Antibody recognition of chloroplastic NAD(P)H-quinone oxidoreductase subunit I

A proline set in a helix was the landmark of this site on NAD(P)H-quinone oxidoreductase subunit I. Its ring offered a small nonpolar surface among charged and polar neighbours, and the heavy chain of an antibody Fv gathered around it. All structures and binding outcomes described here came from a model, and none was measured.

Target sequence: MGAAFPMQAANCKQPPGIIVPVVNLKRCEGKADCVPVCPENVFEVRRIDDADFQALGFMNRLKLRVHGMQVAYTPNADACRACGLCVKACPEHAITLTRR

Starting antibody: VH: QVQLVQSGAEVKKPGSSVKVSCKASGGSLKRSLVSWVRQAPGQGLEYLGWIIPSSDFTKYNEKFKGRVTITADKSTSTAYMELSSLRSEDTAVYYCARPTDEPKYLNPLGYWGQGTMVTVSS VL: DVVMTQSPLSLPVTLGQPASISCRSSQSFGGSYQLNLLYWFQQRPGQSPRRLIYKASNRDSGVPDRFSGSGSGTDFTLKISRVEAEDVGVYYCMQSLRGPGTFGQGTKLEIK

This is the structural model for those sequences.
Amino acid sequence: MGAAFPMQAANCKQPPGIIVPVVNLKRCEGKADCVPVCPENVFEVRRIDDADFQALGFMNRLKLRVHGMQVAYTPNADACRACGLCVKACPEHAITLTRR
Amino acid sequence: QVQLVQSGAEVKKPGSSVKVSCKASGGSLKRSLVSWVRQAPGQGLEYLGWIIPSSDFTKYNEKFKGRVTITADKSTSTAYMELSSLRSEDTAVYYCARPTDEPKYLNPLGYWGQGTMVTVSS
Amino acid sequence: DVVMTQSPLSLPVTLGQPASISCRSSQSFGGSYQLNLLYWFQQRPGQSPRRLIYKASNRDSGVPDRFSGSGSGTDFTLKISRVEAEDVGVYYCMQSLRGPGTFGQGTKLEIK
């Protein structure tokens, strides 16, 4: 157990696509814990896009090279029901839920 | 080179429990999704569940209705699968498996253990 | 629950000839972006399974290039361009879109 309350089986009652996860690329290390825990398959971990990489500061670019250039993207954010499992599962605390 | 070494074969009576171990050598379970899959004699593969050892998140196949418990001990690089209230239908080879570290993302069931035969009989 | 249906269940093949194995999902793999979380495994007689293909079409390291995977949505295919004696075994597809995952029934490949 990682937390004091259940880590599984949250009842996601929010409409899809209103509150969605946002990944902080400065913190994300591509560990991919968000992928298996998401019941709606919101996330894809892959190589960071060149534009996103160049938008990072020098130190963050060095960090990403050490970690293999992988970050989480949210290509299916429209399906997110704001259950919060991805936030709890991320070891780098790189994910927040945000109203869009 | 990662090897997954499982505990030895077990013979169990109906109604009892079994706990199978899976130890990683030559690597770590710390950044792994560790899965358990079984295969009854002459039958196909059936996914039981998985654990992420770093966060203790688990996901179980609903068919087992709380009979399966998957745990991990990061300090010994060992994962465990416990199946309770055993029935003759639970006779199977039980495998552990984890992702490969390459190429770029977490893909399950890359490295497999040798399997553990569990026989449930009166 | 997702049901994965393989066809054929038994596949006798002449050495050197192609083989094709179909896998159909009861649910589509995707929302607005197609995630092909579909995997292929080989189990040779007496051995643990071995992953061949990840994410529908990507060969694992060490898998011969005569193996290829394709498909999207509900229909996926594993092809072997020229079957060799070492290819004897049972082949499984598996989805991991809905957790933990679901295997097909298996396709037994035999040499005639």

Residues are numbered sequentially along each chain, not by an antibody convention. At the start, heavy-chain L33, W50 and L106 surrounded the proline, target P36. Heavy-chain F57 covered an adjoining helical patch, while heavy-chain I52 and S54 met target D33. Light-chain L35 and L97 flanked target N41, and light-chain Y33 reached target E44. Each mutant was made from the best design so far and compared with it.

1. Heavy-chain R31G + light-chain Y33L removed an arginine resting on target K31 and a tyrosine that hydrogen-bonded to target E44 and lay against P75 and N76. The pair was predicted to be strongly deleterious and was dropped. No reliable pose emerged. Leucine has neither the ring nor the hydroxyl of tyrosine, a plausible cause, although the glycine may also have contributed.

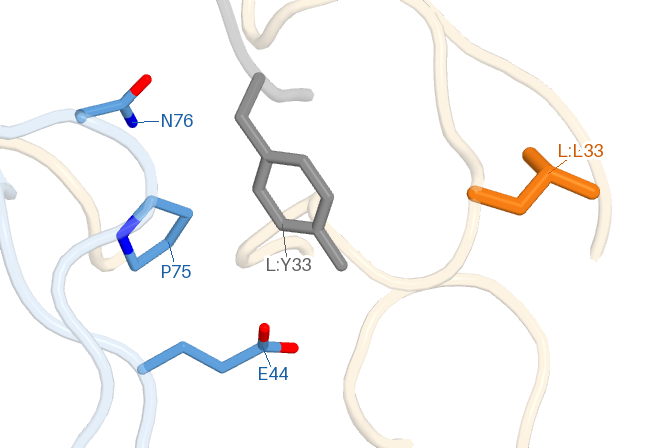
Light-chain Y33L overlaid on the earlier pose near target E44, P75 and N76, with the old side chain gray, the new one orange and target residues blue. The close-ups each come from a single predicted structure, whose polar contacts are dashed; some don't hold up in repeat predictions, and the text doesn't count them.

2. Heavy-chain I52K + F57K changed two CDR-H2 residues, the first touching target D33 and the second covering target V37, L85, K88 and A89. Predicted affinity decreased sharply, and neither lysine was kept. The model could not place the antibody with confidence. A charge at position 57 probably suited the largely nonpolar patch poorly, especially beside target K88.

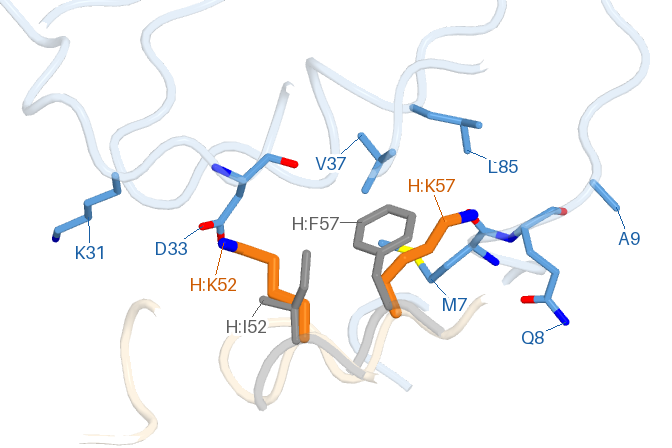
Heavy-chain I52K + F57K overlaid on the earlier pose, with target residues including K31, D33, V37 and L85.

3. Heavy-chain I52T + light-chain L97M altered the isoleucine beside target D33 and a CDR-L3 leucine that held target N41 through packing and a backbone hydrogen bond. The mutant ranked far lower and was set aside. Its binding geometry was uncertain. Threonine offers less nonpolar surface and methionine is more flexible, so either could have loosened the fit.

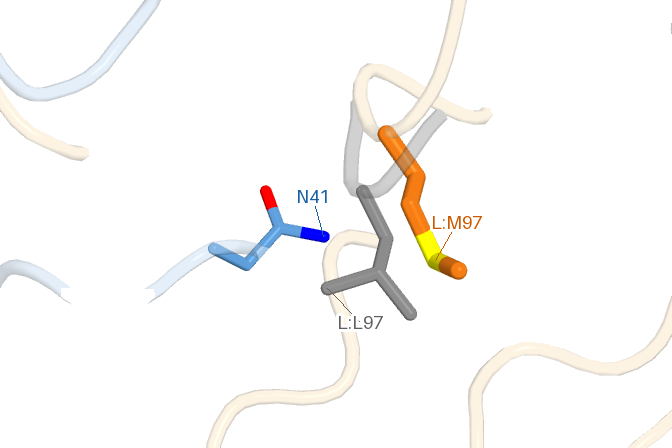
Light-chain L97M beside target N41.

4. Heavy-chain T58S + Y105V changed residues in CDR-H2 and CDR-H3 that had no persistent contact with the target. The mutations were predicted to weaken binding and were not retained. No dependable pose was found, and the contacts did not explain the loss.

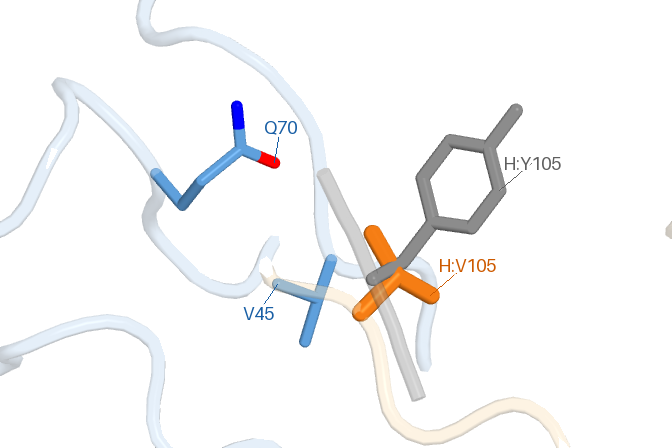
Heavy-chain Y105V with target V45 and Q70.

5. Light-chain Q34L replaced a CDR-L1 glutamine that had no persistent contact with the target. It was predicted to be beneficial, and the mutant became the best design so far. The leucine settled against target N41, displacing light-chain L35 from that role, and light-chain Y33 gained a hydrogen bond to target N76. Leucine probably gave the asparagine a better packing surface and helped to seat the neighbouring tyrosine.

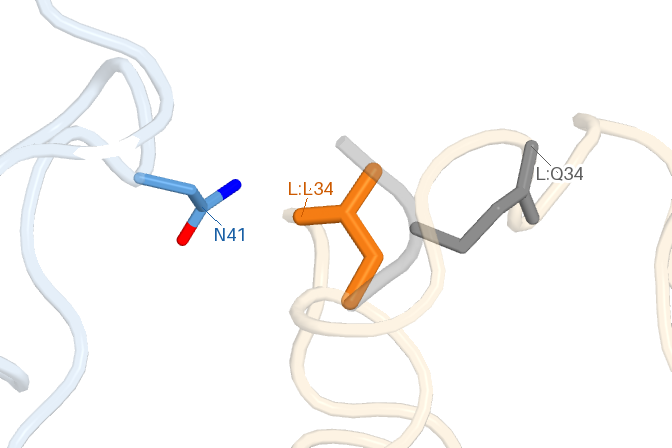
Light-chain Q34L beside target N41, with the earlier antibody overlaid on the new pose.

6. Heavy-chain L33Y + W50F changed two residues lying on target P36, of which the tryptophan also reached V37. The mutant was less likely to bind, by the model, and was discarded. Both new rings met the proline, but phenylalanine missed the valine. Heavy-chain F57 also lost target K88 and A89, and heavy-chain R31 lost a salt bridge it had been making with target D33. Redistributing bulk around the proline appeared to disturb contacts on either side.

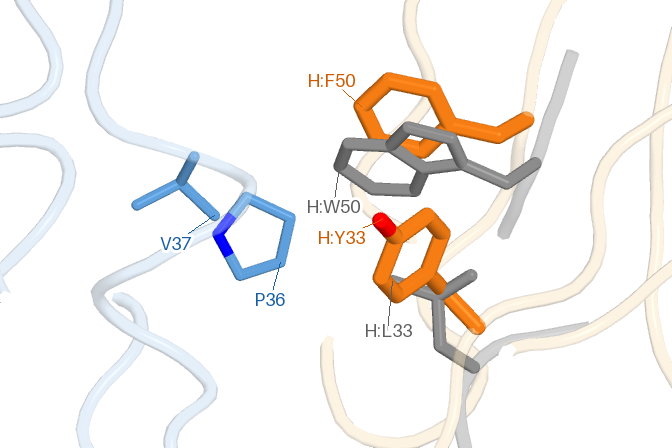
Heavy-chain L33Y + W50F against target P36 and V37.

7. Heavy-chain R31H + F57I replaced the arginine that touched target K31 and paired with D33, and the phenylalanine over target V37, L85, K88 and A89. Predicted affinity increased greatly, and both mutations were carried forward. Isoleucine covered the same patch except for L85, histidine made no lasting contact, and light-chain Y33 lost its hydrogen bond to target N76. These losses did not explain the gain. A compact, branched side chain may have fitted the helical patch better, but neither mutation was tested alone.

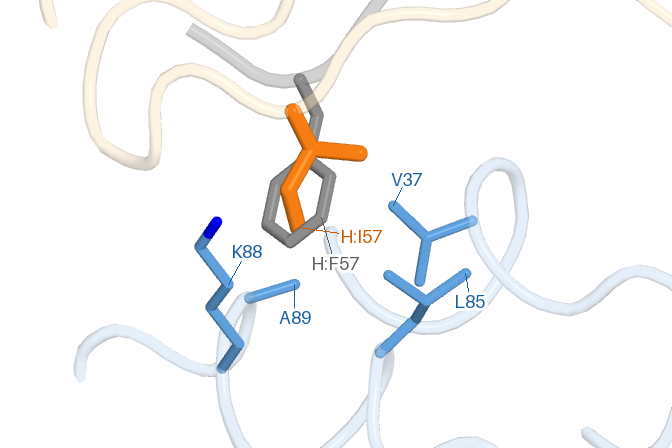
Heavy-chain F57I with target V37, L85, K88 and A89.

8. Light-chain R98S shortened a CDR-L3 arginine that only grazed target P39 and E40. The mutation was predicted to be neutral and was not adopted. Serine made no stable contact. Elsewhere, heavy-chain H31 reached target K31 and heavy-chain L106 reached target D33, while heavy-chain Y105 left target P36. The arginine's charge seemed to contribute little, despite the nearby glutamate.

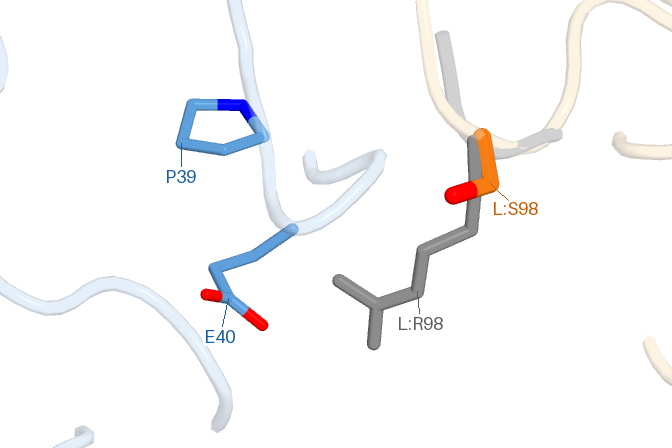
Light-chain R98S near target P39 and E40.

9. Light-chain R98W put tryptophan in place of the same arginine at the edge of target P39 and E40. It was predicted to weaken binding severely, so arginine stayed. The indole merely brushed target N41, and the contacts gave no clear cause. Since serine had been tolerated, the added rigid bulk was a likelier problem than the lost charge.

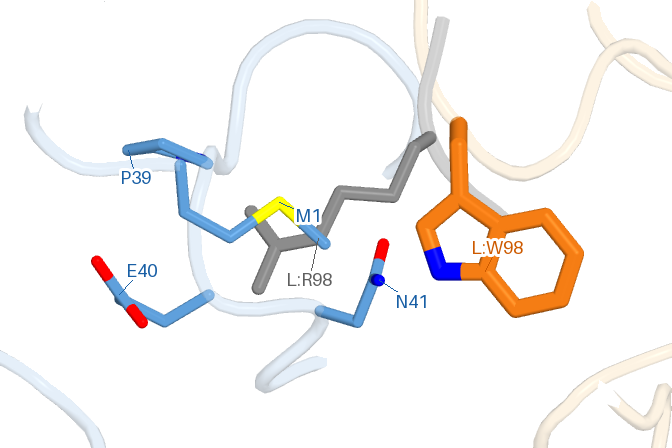
Light-chain R98W with target M1, P39, E40 and N41.

10. Heavy-chain S55D placed an acid at a CDR-H2 serine in marginal contact with target K88 and A89. The mutant ranked far lower and was dropped. The model found no convincing pose. Although the lysine might have offered a salt bridge, this loop also ran past target D33, and repulsion or the cost of desolvating a carboxylate may have dominated.

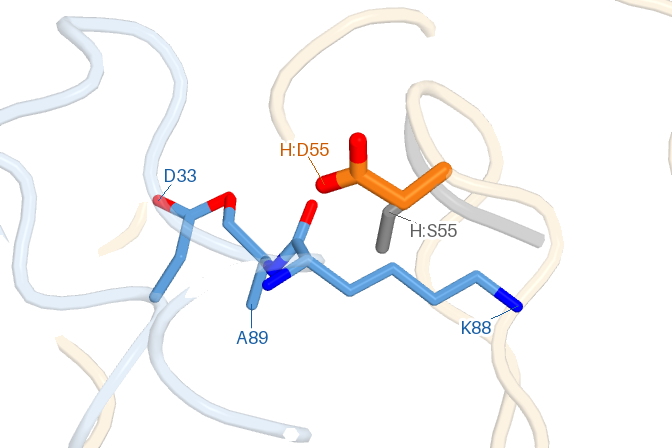
Heavy-chain S55D overlaid on the earlier pose near target D33, K88 and A89.

11. Heavy-chain I52R + light-chain Y33W enlarged two residues. The isoleucine lightly touched target D33, P36 and V37, while the tyrosine now hydrogen-bonded to the backbone of target N41 and lay against E44 and P75. The pair was predicted to be highly deleterious and was rejected. With no trustworthy pose, the cause remained open. Arginine may have been too long for its space, and tryptophan lacked the hydroxyl of tyrosine.

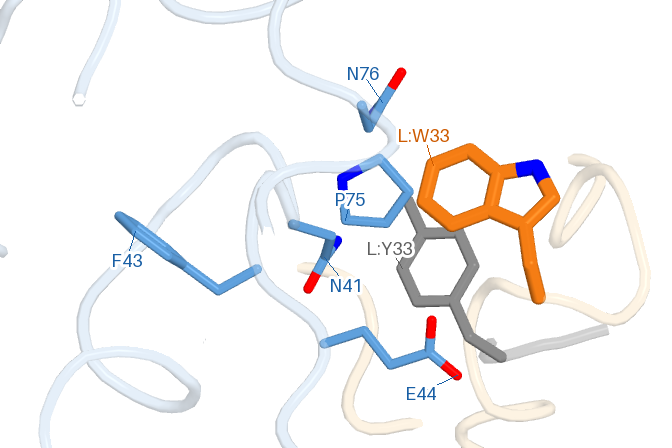
Light-chain Y33W among target N41, F43, E44, P75 and N76.

12. Light-chain L37V trimmed a CDR-L1 leucine that scarcely reached target N41. Predicted affinity decreased steeply, and leucine was retained. Valine had no steady hold on the target, and the antibody shifted. Light-chain L34 lost target N41 and heavy-chain Y105 lost target A32 and P36, although heavy-chain L106 gained target D33. The original leucine probably supported the residues that made the direct contacts.

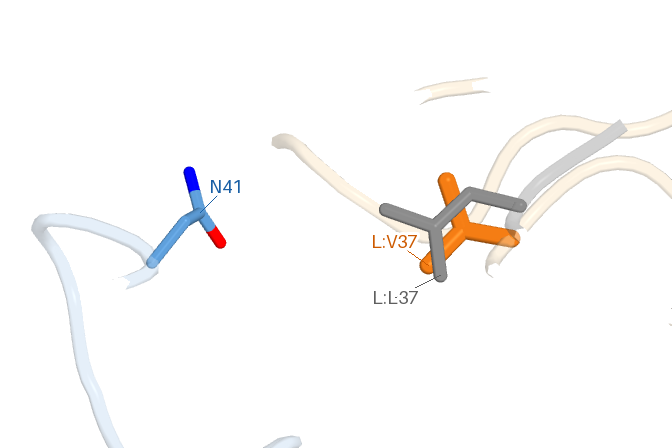
Light-chain L37V near target N41.

13. Heavy-chain S55E + light-chain Y33M replaced the serine bordering target K88 and A89 and the tyrosine engaging target N41, E44 and P75. By the model, the mutant was much less likely to bind, and it went no further. Its pose was unresolved. Either mutation could have been responsible, since glutamate repeated the negative charge of heavy-chain S55D and methionine could not reproduce the tyrosine's hydrogen bond.

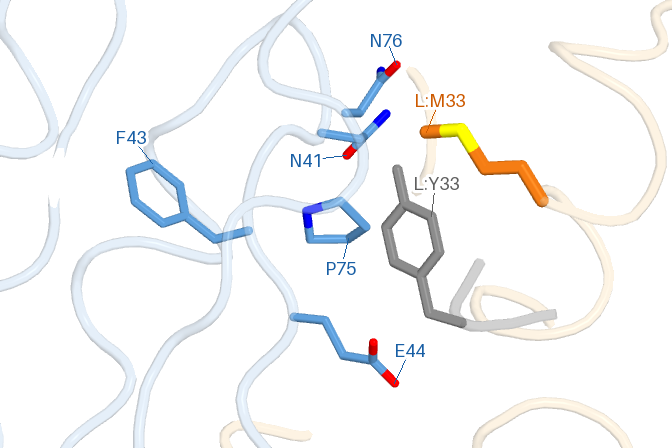
Light-chain Y33M overlaid on the earlier pose among target N41, F43, E44, P75 and N76.

14. Heavy-chain K104G + Y105G removed two CDR-H3 side chains, a lysine skimming target K31 and a tyrosine resting on target A32, D33 and P36. The pair was predicted to strengthen binding, and the mutant became the best design so far. The antibody shifted, with both glycines lightly touching target G30 and A32, and the first also grazing V45 and Q70. Heavy-chain H31 now lay against target K31 and hydrogen-bonded to its backbone and to target D33. A slimmer, more flexible loop may have let CDR-H1 settle onto the target.

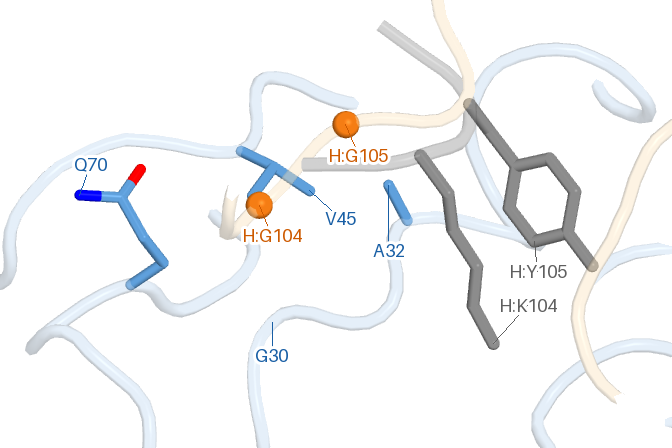
Heavy-chain K104G + Y105G near target G30, A32, V45 and Q70, with the earlier antibody overlaid on the new pose.

15. Heavy-chain I57L + L106W changed the isoleucine on target V37, K88 and A89 and the leucine on target D33. The mutant ranked lower and was not kept. The new leucine missed target V37, while tryptophan spread across target A32, V35 and P36. Heavy-chain I52 gained contact with target D33, but heavy-chain H31 lost its hydrogen bond to that residue. The added packing apparently did not repay these losses.

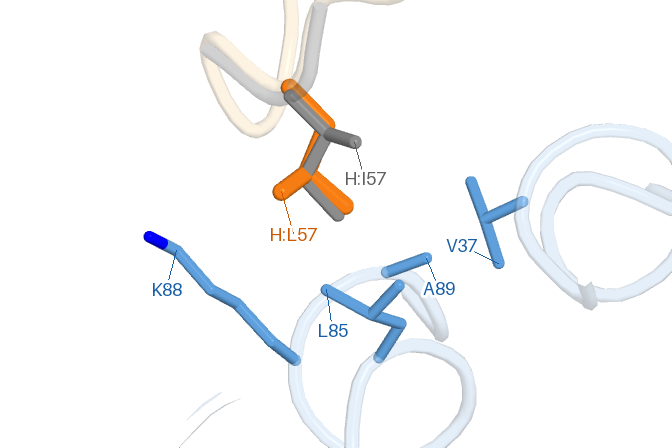
Heavy-chain I57L with target V37, L85, K88 and A89.

16. Heavy-chain L106Y + light-chain F29L replaced the same leucine on target D33 and a CDR-L1 phenylalanine without a lasting target contact. Predicted affinity decreased greatly, and both mutations were dropped. Tyrosine covered target A32, V35 and P36, the new leucine stayed out of contact, and the pose moved. Heavy-chain K30 met target G30, and heavy-chain I52 and S54 engaged target D33, which again lost its hydrogen bond with heavy-chain H31. The larger ring may have displaced the histidine, while the light-chain mutation may have removed internal support from CDR-L1.

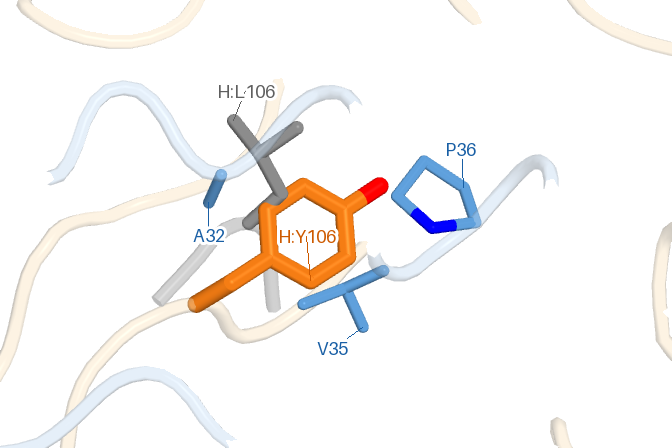
Heavy-chain L106Y near target A32, V35 and P36, with the earlier antibody overlaid on the new pose.

The best design overall was mutant 14, which carried heavy-chain R31H + F57I + K104G + Y105G and light-chain Q34L. It ranked far higher than the starting antibody, and its interface was predicted with confidence.

Final antibody: VH: QVQLVQSGAEVKKPGSSVKVSCKASGGSLKHSLVSWVRQAPGQGLEYLGWIIPSSDITKYNEKFKGRVTITADKSTSTAYMELSSLRSEDTAVYYCARPTDEPGGLNPLGYWGQGTMVTVSS VL: DVVMTQSPLSLPVTLGQPASISCRSSQSFGGSYLLNLLYWFQQRPGQSPRRLIYKASNRDSGVPDRFSGSGSGTDFTLKISRVEAEDVGVYYCMQSLRGPGTFGQGTKLEIK

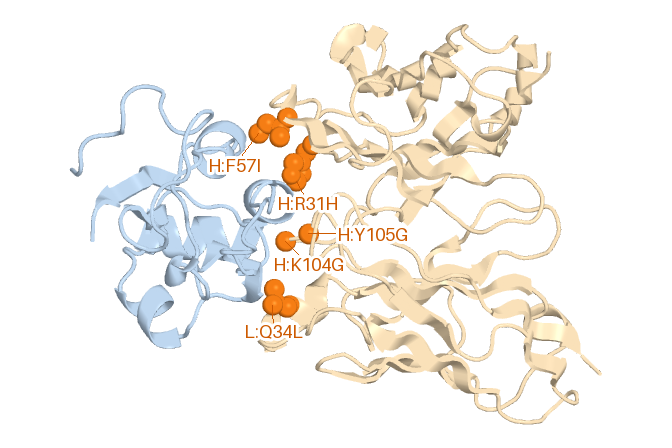
The final complex, with the target pale blue, the antibody pale orange and side chains that differ from the start as orange spheres.

The predictions favored nonpolar cover for the target's helices: heavy-chain L33 and W50 around target P36 and V37, and a compact, branched heavy-chain I57 against target V37, K88 and A89. Beside this patch they favored heavy-chain H31 hydrogen-bonding to target K31 and D33, together with glycines at heavy-chain 104 and 105 and leucine at 106. These preferences came from paired mutations, so individual contributions remained uncertain. Around target N41, the favored arrangement combined packing by light-chain L34, a backbone hydrogen bond from light-chain L97, and a hydrogen-bonding light-chain Y33 whose ring met target F43, E44 and P75.

Single mutations gave the clearest predicted warnings, against aspartate at heavy-chain 55, tryptophan at light-chain 98 and shortening light-chain L37 to valine. Paired mutations argued more tentatively against replacing light-chain Y33 or heavy-chain I52, putting lysine at heavy-chain 57, or placing an aromatic ring at heavy-chain 106. Overall, the model favored well-fitted nonpolar side chains that left room for hydrogen bonds to target D33 and N41.